Researcher: The target is an antibiotic biosynthesis monooxygenase from Alphaproteobacteria, possibly a single domain of it: MTVTPVNGACAYVWTYKVKPEQRAAFAEAYGPNGVWPEFFSQSPGYIRTDILADRDDPNRFSTIDYFANADARPALVAEQAEAFAAIDKRWEEATVEETFIGVFTVDSNA

The starting nanobody is: EVQLVESGGGVVQPGGSLRLSCVASRIISKIEVVAWYRQTPGNQRDWLATINTNGSANYADSVKGRFTVSRDNAKNTVYLQMNSLRPEDTALYYCRDFLSPYWGQGTLVTVSS

Computed backbone of the complex, before any changes:
């Protein structure tokens, strides 16, 4: 089931370098049917998460989390901080590197 | 990446107060949603309080009524006012923006008679 983000939606972009032995589990947890999308789906503004595998480095991924507007993710994480922290702690040892790239607005008219 | 720096920790007697500060060390991005946590040796970090961009806040039951989180967006700073401190509040205190994967060094609060 796929919902296409509309013009003006917010995209949160992350990159990760994962430990080889954790790669498959990470990709499942951070992919569209994993624990993070399940957590994010508590927000009525959550749209979906895409996971992208680096073409040249099999242990490198990017995720894009789409929300309908700028307030949806902040409200969710503020209200559900304990649950967020629990997921974050469970998976912090799977990565060697994690970087927040930024928040982008979907621009379908460009 | 936003790196937040905690400060304001120290030694106080039971019943005392402290105000912790959480400030961005770089201006790469503005702080958004920030939470305070604390950690004792051998335990996981416990969530304490969260403040949204508009200043609305939520608190763990263990600190409601004693701790207040606030923000000064002009200074890119979040504060944790801790009142009526008890020995069990002794811990290393951390703040983190929900868009940051990094933890700071923390600031130590010791409550002892």
């Amino acid at each position: 089931m796929t919902v296409t983000p509309v013009n003006g939606a917010c995209a949160y972009v992350w990159t990760y370098k994962v430990k080889p032995e954790q790669r498959a589990a990470f990709a499942e947890a951070y992919g569209p049917n994993g624990v993070w999308p399940e957590f994010f789906s508590q927000s009525p503004g959550y749209i979906r998460t895409d996971i992208l595998a680096d073409r040249d480095d099999p242990n490198r991924f990017s995720t894009i989390d789409y929300f309908a507007n700028a307030d949806a993710r902040p409200a969710l994480v503020a209200e559900q901080a304990e649950a967020f922290a629990a997921i974050d702690k469970r998976w912090e040892e799977a990565t060697v590197e994690e970087t927040f790239i930024g928040v982008f607005t979907v621009d379908s008219n460009a | 990446e936003v790196q937040l720096v905690e400060s304001g920790g120290g030694v106080v007697q039971p019943g005392g107060s402290l105000r912790l500060s959480c400030v961005a060390s770089r201006i790469i991005s503005k702080i958004e949603v920030v939470a305070w946590y604390r950690q004792t040796p051998g335990n996981q970090r416990d969530w304490l309080a969260t403040i949204n961009t508009n200043g609305s806040a939520n608190y763990a039951d263990s600190v409601k009524g004693r701790f207040t989180v606030s923000r000064d967006n002009a200074k890119n700073t979040v504060y944790l006012q801790m009142n009526s401190l008890r020995p069990e509040d002794t811990a290393l205190y951390y703040c983190r923006d929900f868009l940051s994967p990094y933890w700071g060094q923390g600031t130590l609060v010791t409550v002892s008679s």

Modeller: Nothing here is measured in a lab, so every structure and outcome is a computed prediction.

Researcher: Numbering sequentially along each chain, what does N58K in the binder's CDR2 do?

Modeller: Predicted binding is about the same, so the starting design stays as the template. N58 hydrogen-bonds to the backbone of target A78. The lysine trades that for a backbone hydrogen bond, packing and a salt bridge with target E79, without a net benefit.

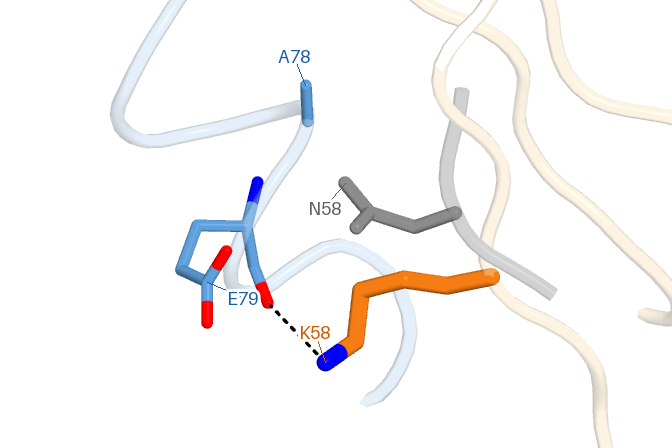
N58K beside target A78 and E79, with the old side chain gray, the new one orange and target residues blue. Each close-up shows one of several predicted models, with close polar atoms joined by dashes; the text follows the consensus of the predictions, so the two can differ.

Researcher: What about V33Y/N52Y/R96D/P101D?

Modeller: The modelled interface deteriorates sharply, and the binder cannot be placed reliably. In the template, binder V33 and N52 rest on the target helix around A78, while R96 pairs with target D88 and P101 lies against target E98. Bulky rings could crowd the helix and aspartates could repel those acids, but the effects cannot be separated.

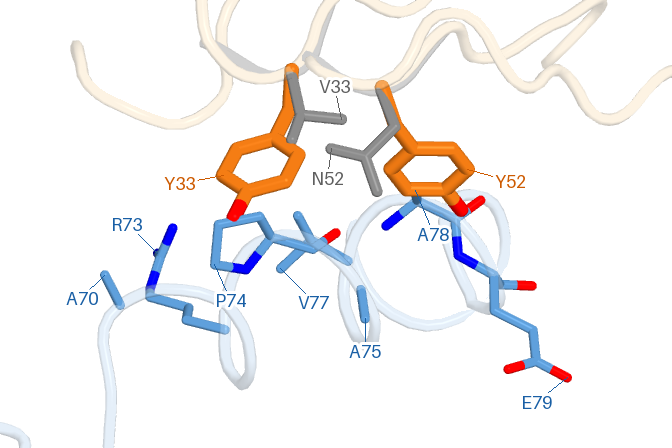
V33Y and N52Y laid onto the template's pose, near target P74, V77 and A78.

Researcher: And N58Q/R96Y/F98Y/L99A?

Modeller: This is predicted to bind much worse, again with no dependable placement. Besides positions 58 and 96, it alters two hydrophobic CDR3 residues: F98, which lies on target V77, A81 and F84, and L99, which meets target Y12 and F100. No single edit can be blamed.

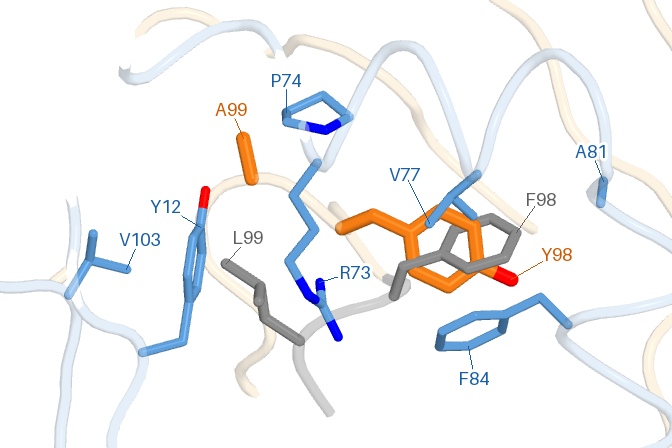
F98Y and L99A near target Y12, V77, A81 and F84.

Researcher: How does R96I fare alone?

Modeller: It is predicted to weaken binding greatly, leaving the docking uncertain. Isoleucine cannot replace the arginine's salt bridge to target D88, which suggests that this charge pair anchors CDR3. Losing it may also account for much of the previous two results.

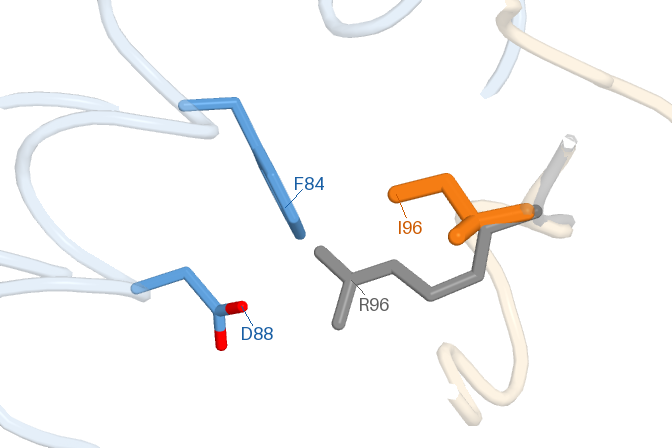
R96I laid onto the template's pose, beside target F84 and D88.

Researcher: The next step is S100T, in CDR3.

Modeller: The modelled interface improves, and this becomes the template. The serine only grazes target W14, whereas threonine, with its extra methyl, packs against target F100. In the binder's framework, R45 and D46 gain salt bridges to target E92 and K89, and Q44 hydrogen-bonds to the K89 backbone. Binder T50 loses contact with target A78, and binder Y102 its bond to the target E98 backbone, so the whole nanobody seems to settle a little differently.

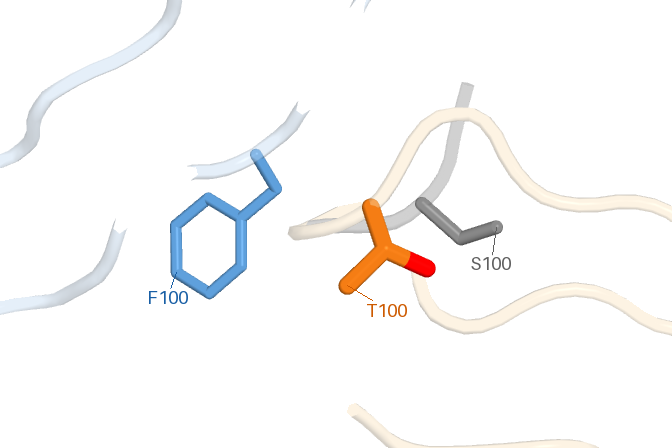
S100T beside target F100.

Researcher: What happens with T50N in CDR2?

Modeller: It underperforms in silico, so it is dropped. Asparagine keeps the packing on target A81 and adds a hydrogen bond to the target A78 backbone. However, binder V33, N52 and Y102 lose packing on target P74, A78 and F100, respectively. The new bond apparently does not repay the looser fit.

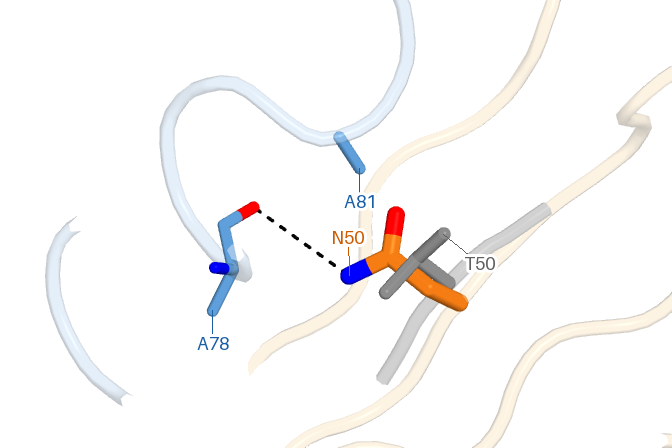
T50N beside target A78 and A81.

Researcher: And N58K on the template carrying S100T?

Modeller: Here it is predicted to strengthen binding, and it joins the template. Lysine again gives up the backbone bond to target A78, and its long, positive side chain packs and pairs with target E79. That salt bridge also appears in the first step, so the contacts do not explain the difference, but an edit's value can depend on its background.

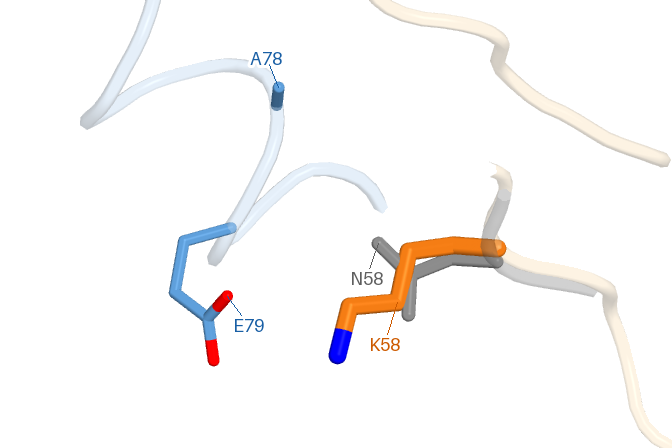
N58K in the S100T background, beside target A78 and E79.

Researcher: What does P101I do in CDR3?

Modeller: This variant is predicted to bind far worse. Isoleucine keeps proline's contact with target E98 and reaches target D88, while binder F98 gains a backbone bond to target R73. But the framework's hydrogen bond and salt bridges to target K89 and E92 vanish. The bulkier residue may tilt the binder away from them.

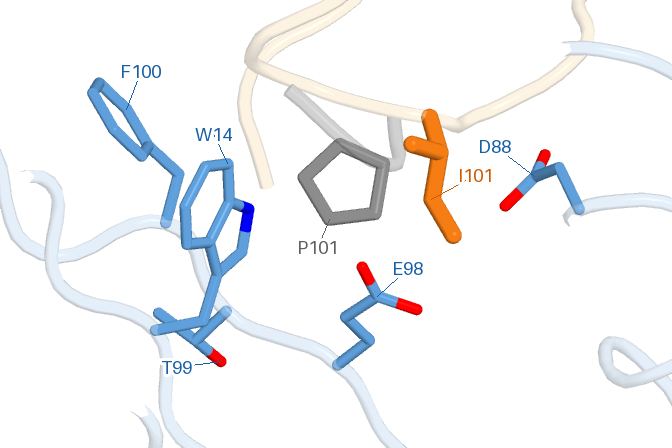
P101I among target W14, D88, E98, T99 and F100.

Researcher: How about Y102L, also in CDR3?

Modeller: The modelled interface deteriorates badly. The tyrosine packs on target F100 and hydrogen-bonds to its backbone, while leucine makes no lasting contact. Binder T100 also loses its hold on target F100, so the tyrosine may support its neighbours.

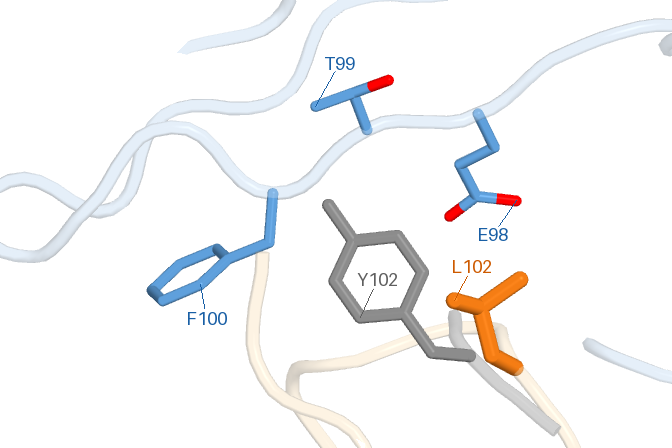
Y102L near target E98, T99 and F100.

Researcher: And P101G?

Modeller: Predicted binding hardly changes, and the template keeps proline. Glycine gives up target E98 and just brushes target W14. Binder F98 and L99 gain contacts along the target helix, while binder V33 and N52 lose some there. Position 101 seems to tolerate losing bulk better than gaining it.

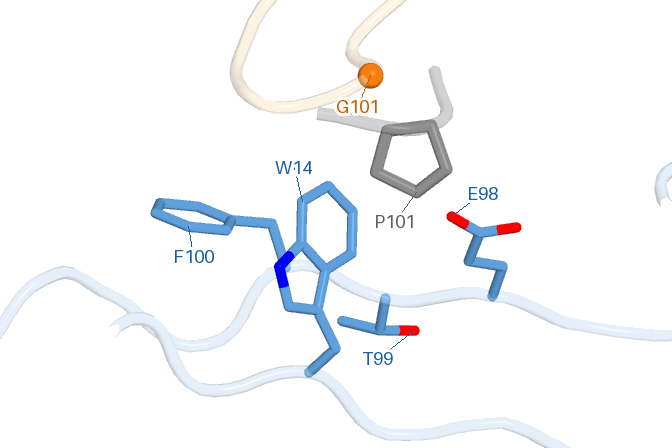
P101G near target W14, E98, T99 and F100.

Researcher: What comes of K30R/I31P/N52D/A57S, across CDR1 and CDR2?

Modeller: The set outperforms the template in silico, and all four edits are carried forward. Binder positions 30, 31 and 57 have no persistent target contact before or after, and D52 rests on target A78 as N52 does. Proline might stiffen CDR1, but the contacts do not explain the gain, and no edit can be credited alone.

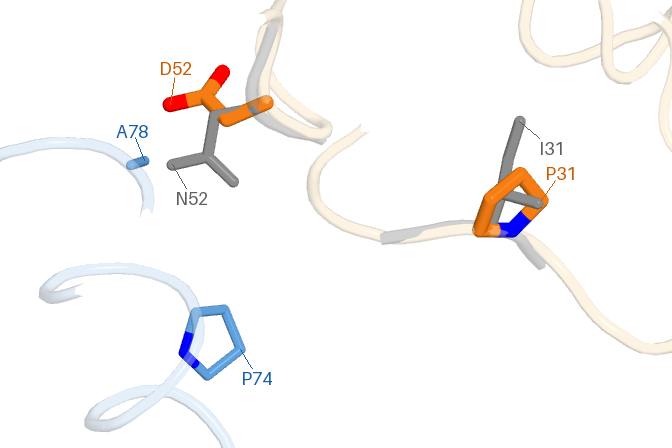
N52D and I31P near target P74 and A78.

Researcher: What about L99F in CDR3?

Modeller: It is predicted to weaken binding severely. The leucine nestles among target Y12, W14, F100 and V103, with a backbone hydrogen bond to W14. Phenylalanine lies on target P74 and V77 instead, and binder V33 loses both contacts. Despite some new packing by binder F98 and P101, the ring seems a poor fit for leucine's site.

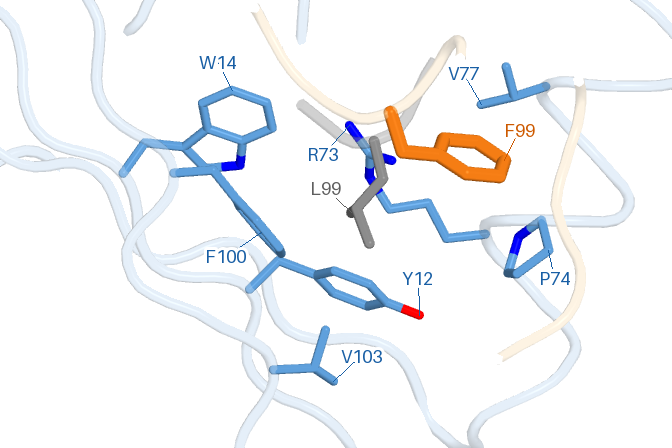
L99F with target Y12, W14, P74, V77, F100 and V103.

Researcher: And L99A?

Modeller: That is predicted to bind worse, though the drop is smaller. Alanine makes only glancing contact with target W14, R73 and F100. Binder P101 picks up target F100, but binder K58 loses target A81. A methyl group probably leaves the hydrophobic site underfilled.

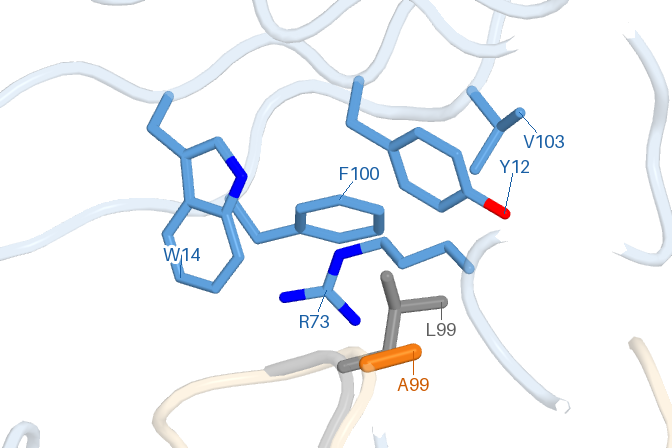
L99A with target Y12, W14, R73, F100 and V103.

Researcher: How does Y102V compare with the template?

Modeller: It underperforms in silico. Valine loses both of tyrosine's interactions with target F100, and binder L99 and T100 lose packing on target V103 and F100. Binder P101 gains contacts with target T99 and F100, and binder W103 hydrogen-bonds to target E92, but these apparently fall short of compensating.

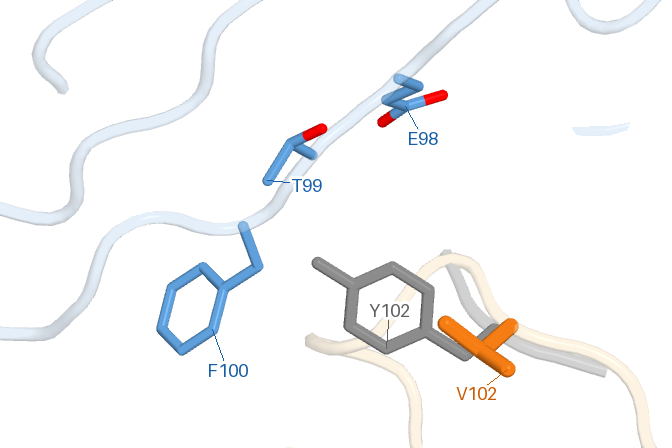
Y102V near target E98, T99 and F100.

Researcher: And Y102F?

Modeller: Removing just the hydroxyl is predicted to weaken binding. The remaining ring has no stable target contact, and binder L99 loses target V103. Together with the leucine and valine results, this suggests that tyrosine's hydrogen bond holds its ring against the target strand.

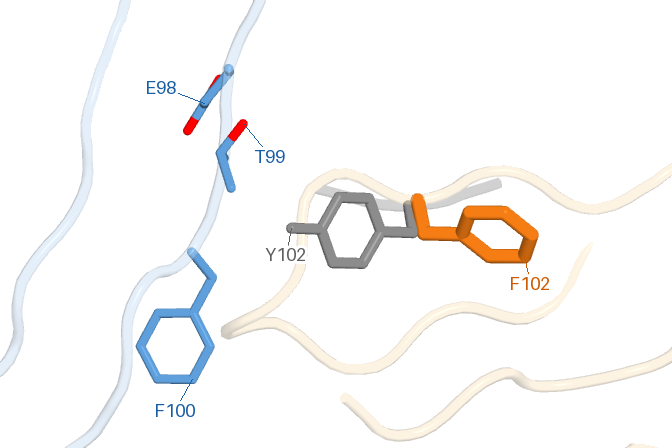
Y102F near target E98, T99 and F100.

Researcher: What does V33A/R96L/L99I/T100I do?

Modeller: The modelled interface deteriorates greatly, and the binder sits in a different pose. Binder A33 loses valine's contacts with the helix, and L96 touches target A78 instead of pairing with D88. Binder I99 keeps target Y12, W14 and F100 but loses V103, while I100 moves to target W14 and F84. The missing salt bridge is a plausible cause, given R96I, but it is not isolated here.

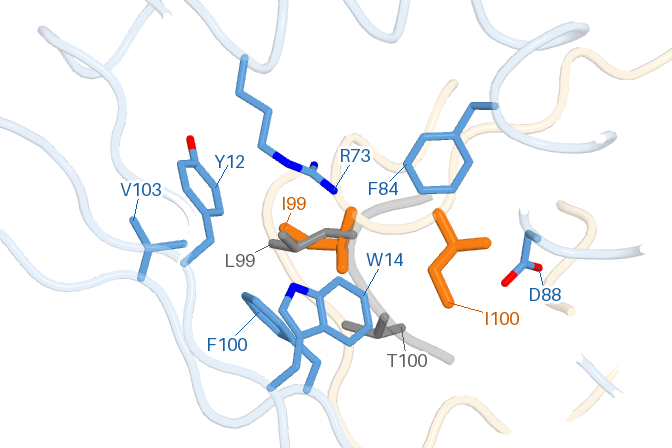
L99I and T100I among target Y12, W14, F84, D88 and F100.

Researcher: Which design is best overall?

Modeller: The template carrying K30R/I31P/N52D/A57S/N58K/S100T, which is predicted to bind far better than the start and has a confidently modelled interface: EVQLVESGGGVVQPGGSLRLSCVASRIISRPEVVAWYRQTPGNQRDWLATIDTNGSSKYADSVKGRFTVSRDNAKNTVYLQMNSLRPEDTALYYCRDFLTPYWGQGTLVTVSS

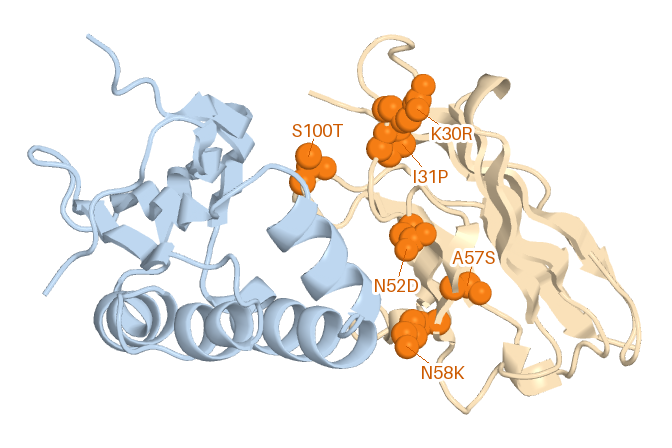
The final complex, with the target pale blue, the binder pale orange and side chains that differ from the start as orange spheres.

Researcher: So what does this target want from a binder?

Modeller: The predictions favor a CDR3 that joins the target's helix to its strands. That means arginine at binder 96 to pair with target D88, and leucine at 99 to fill the hydrophobic site at target Y12, W14, F100 and V103. Threonine at binder 100 and tyrosine at 102 pack on target F100, with the tyrosine also bonding to its backbone. Proline or glycine suits binder 101.

Along the helix, binder V33, W47, T50 and F98 supply packing, although only T50 is varied alone. Complementary charges border this surface: binder K58 with target E79, R45 with E92, and D46 with K89.

The predictions argue against removing the positive charge at binder 96, putting phenylalanine or alanine at 99, placing isoleucine at 101, or losing the tyrosine hydroxyl at 102. They also disfavor gaining a local contact at the cost of contacts elsewhere, as T50N and P101I do.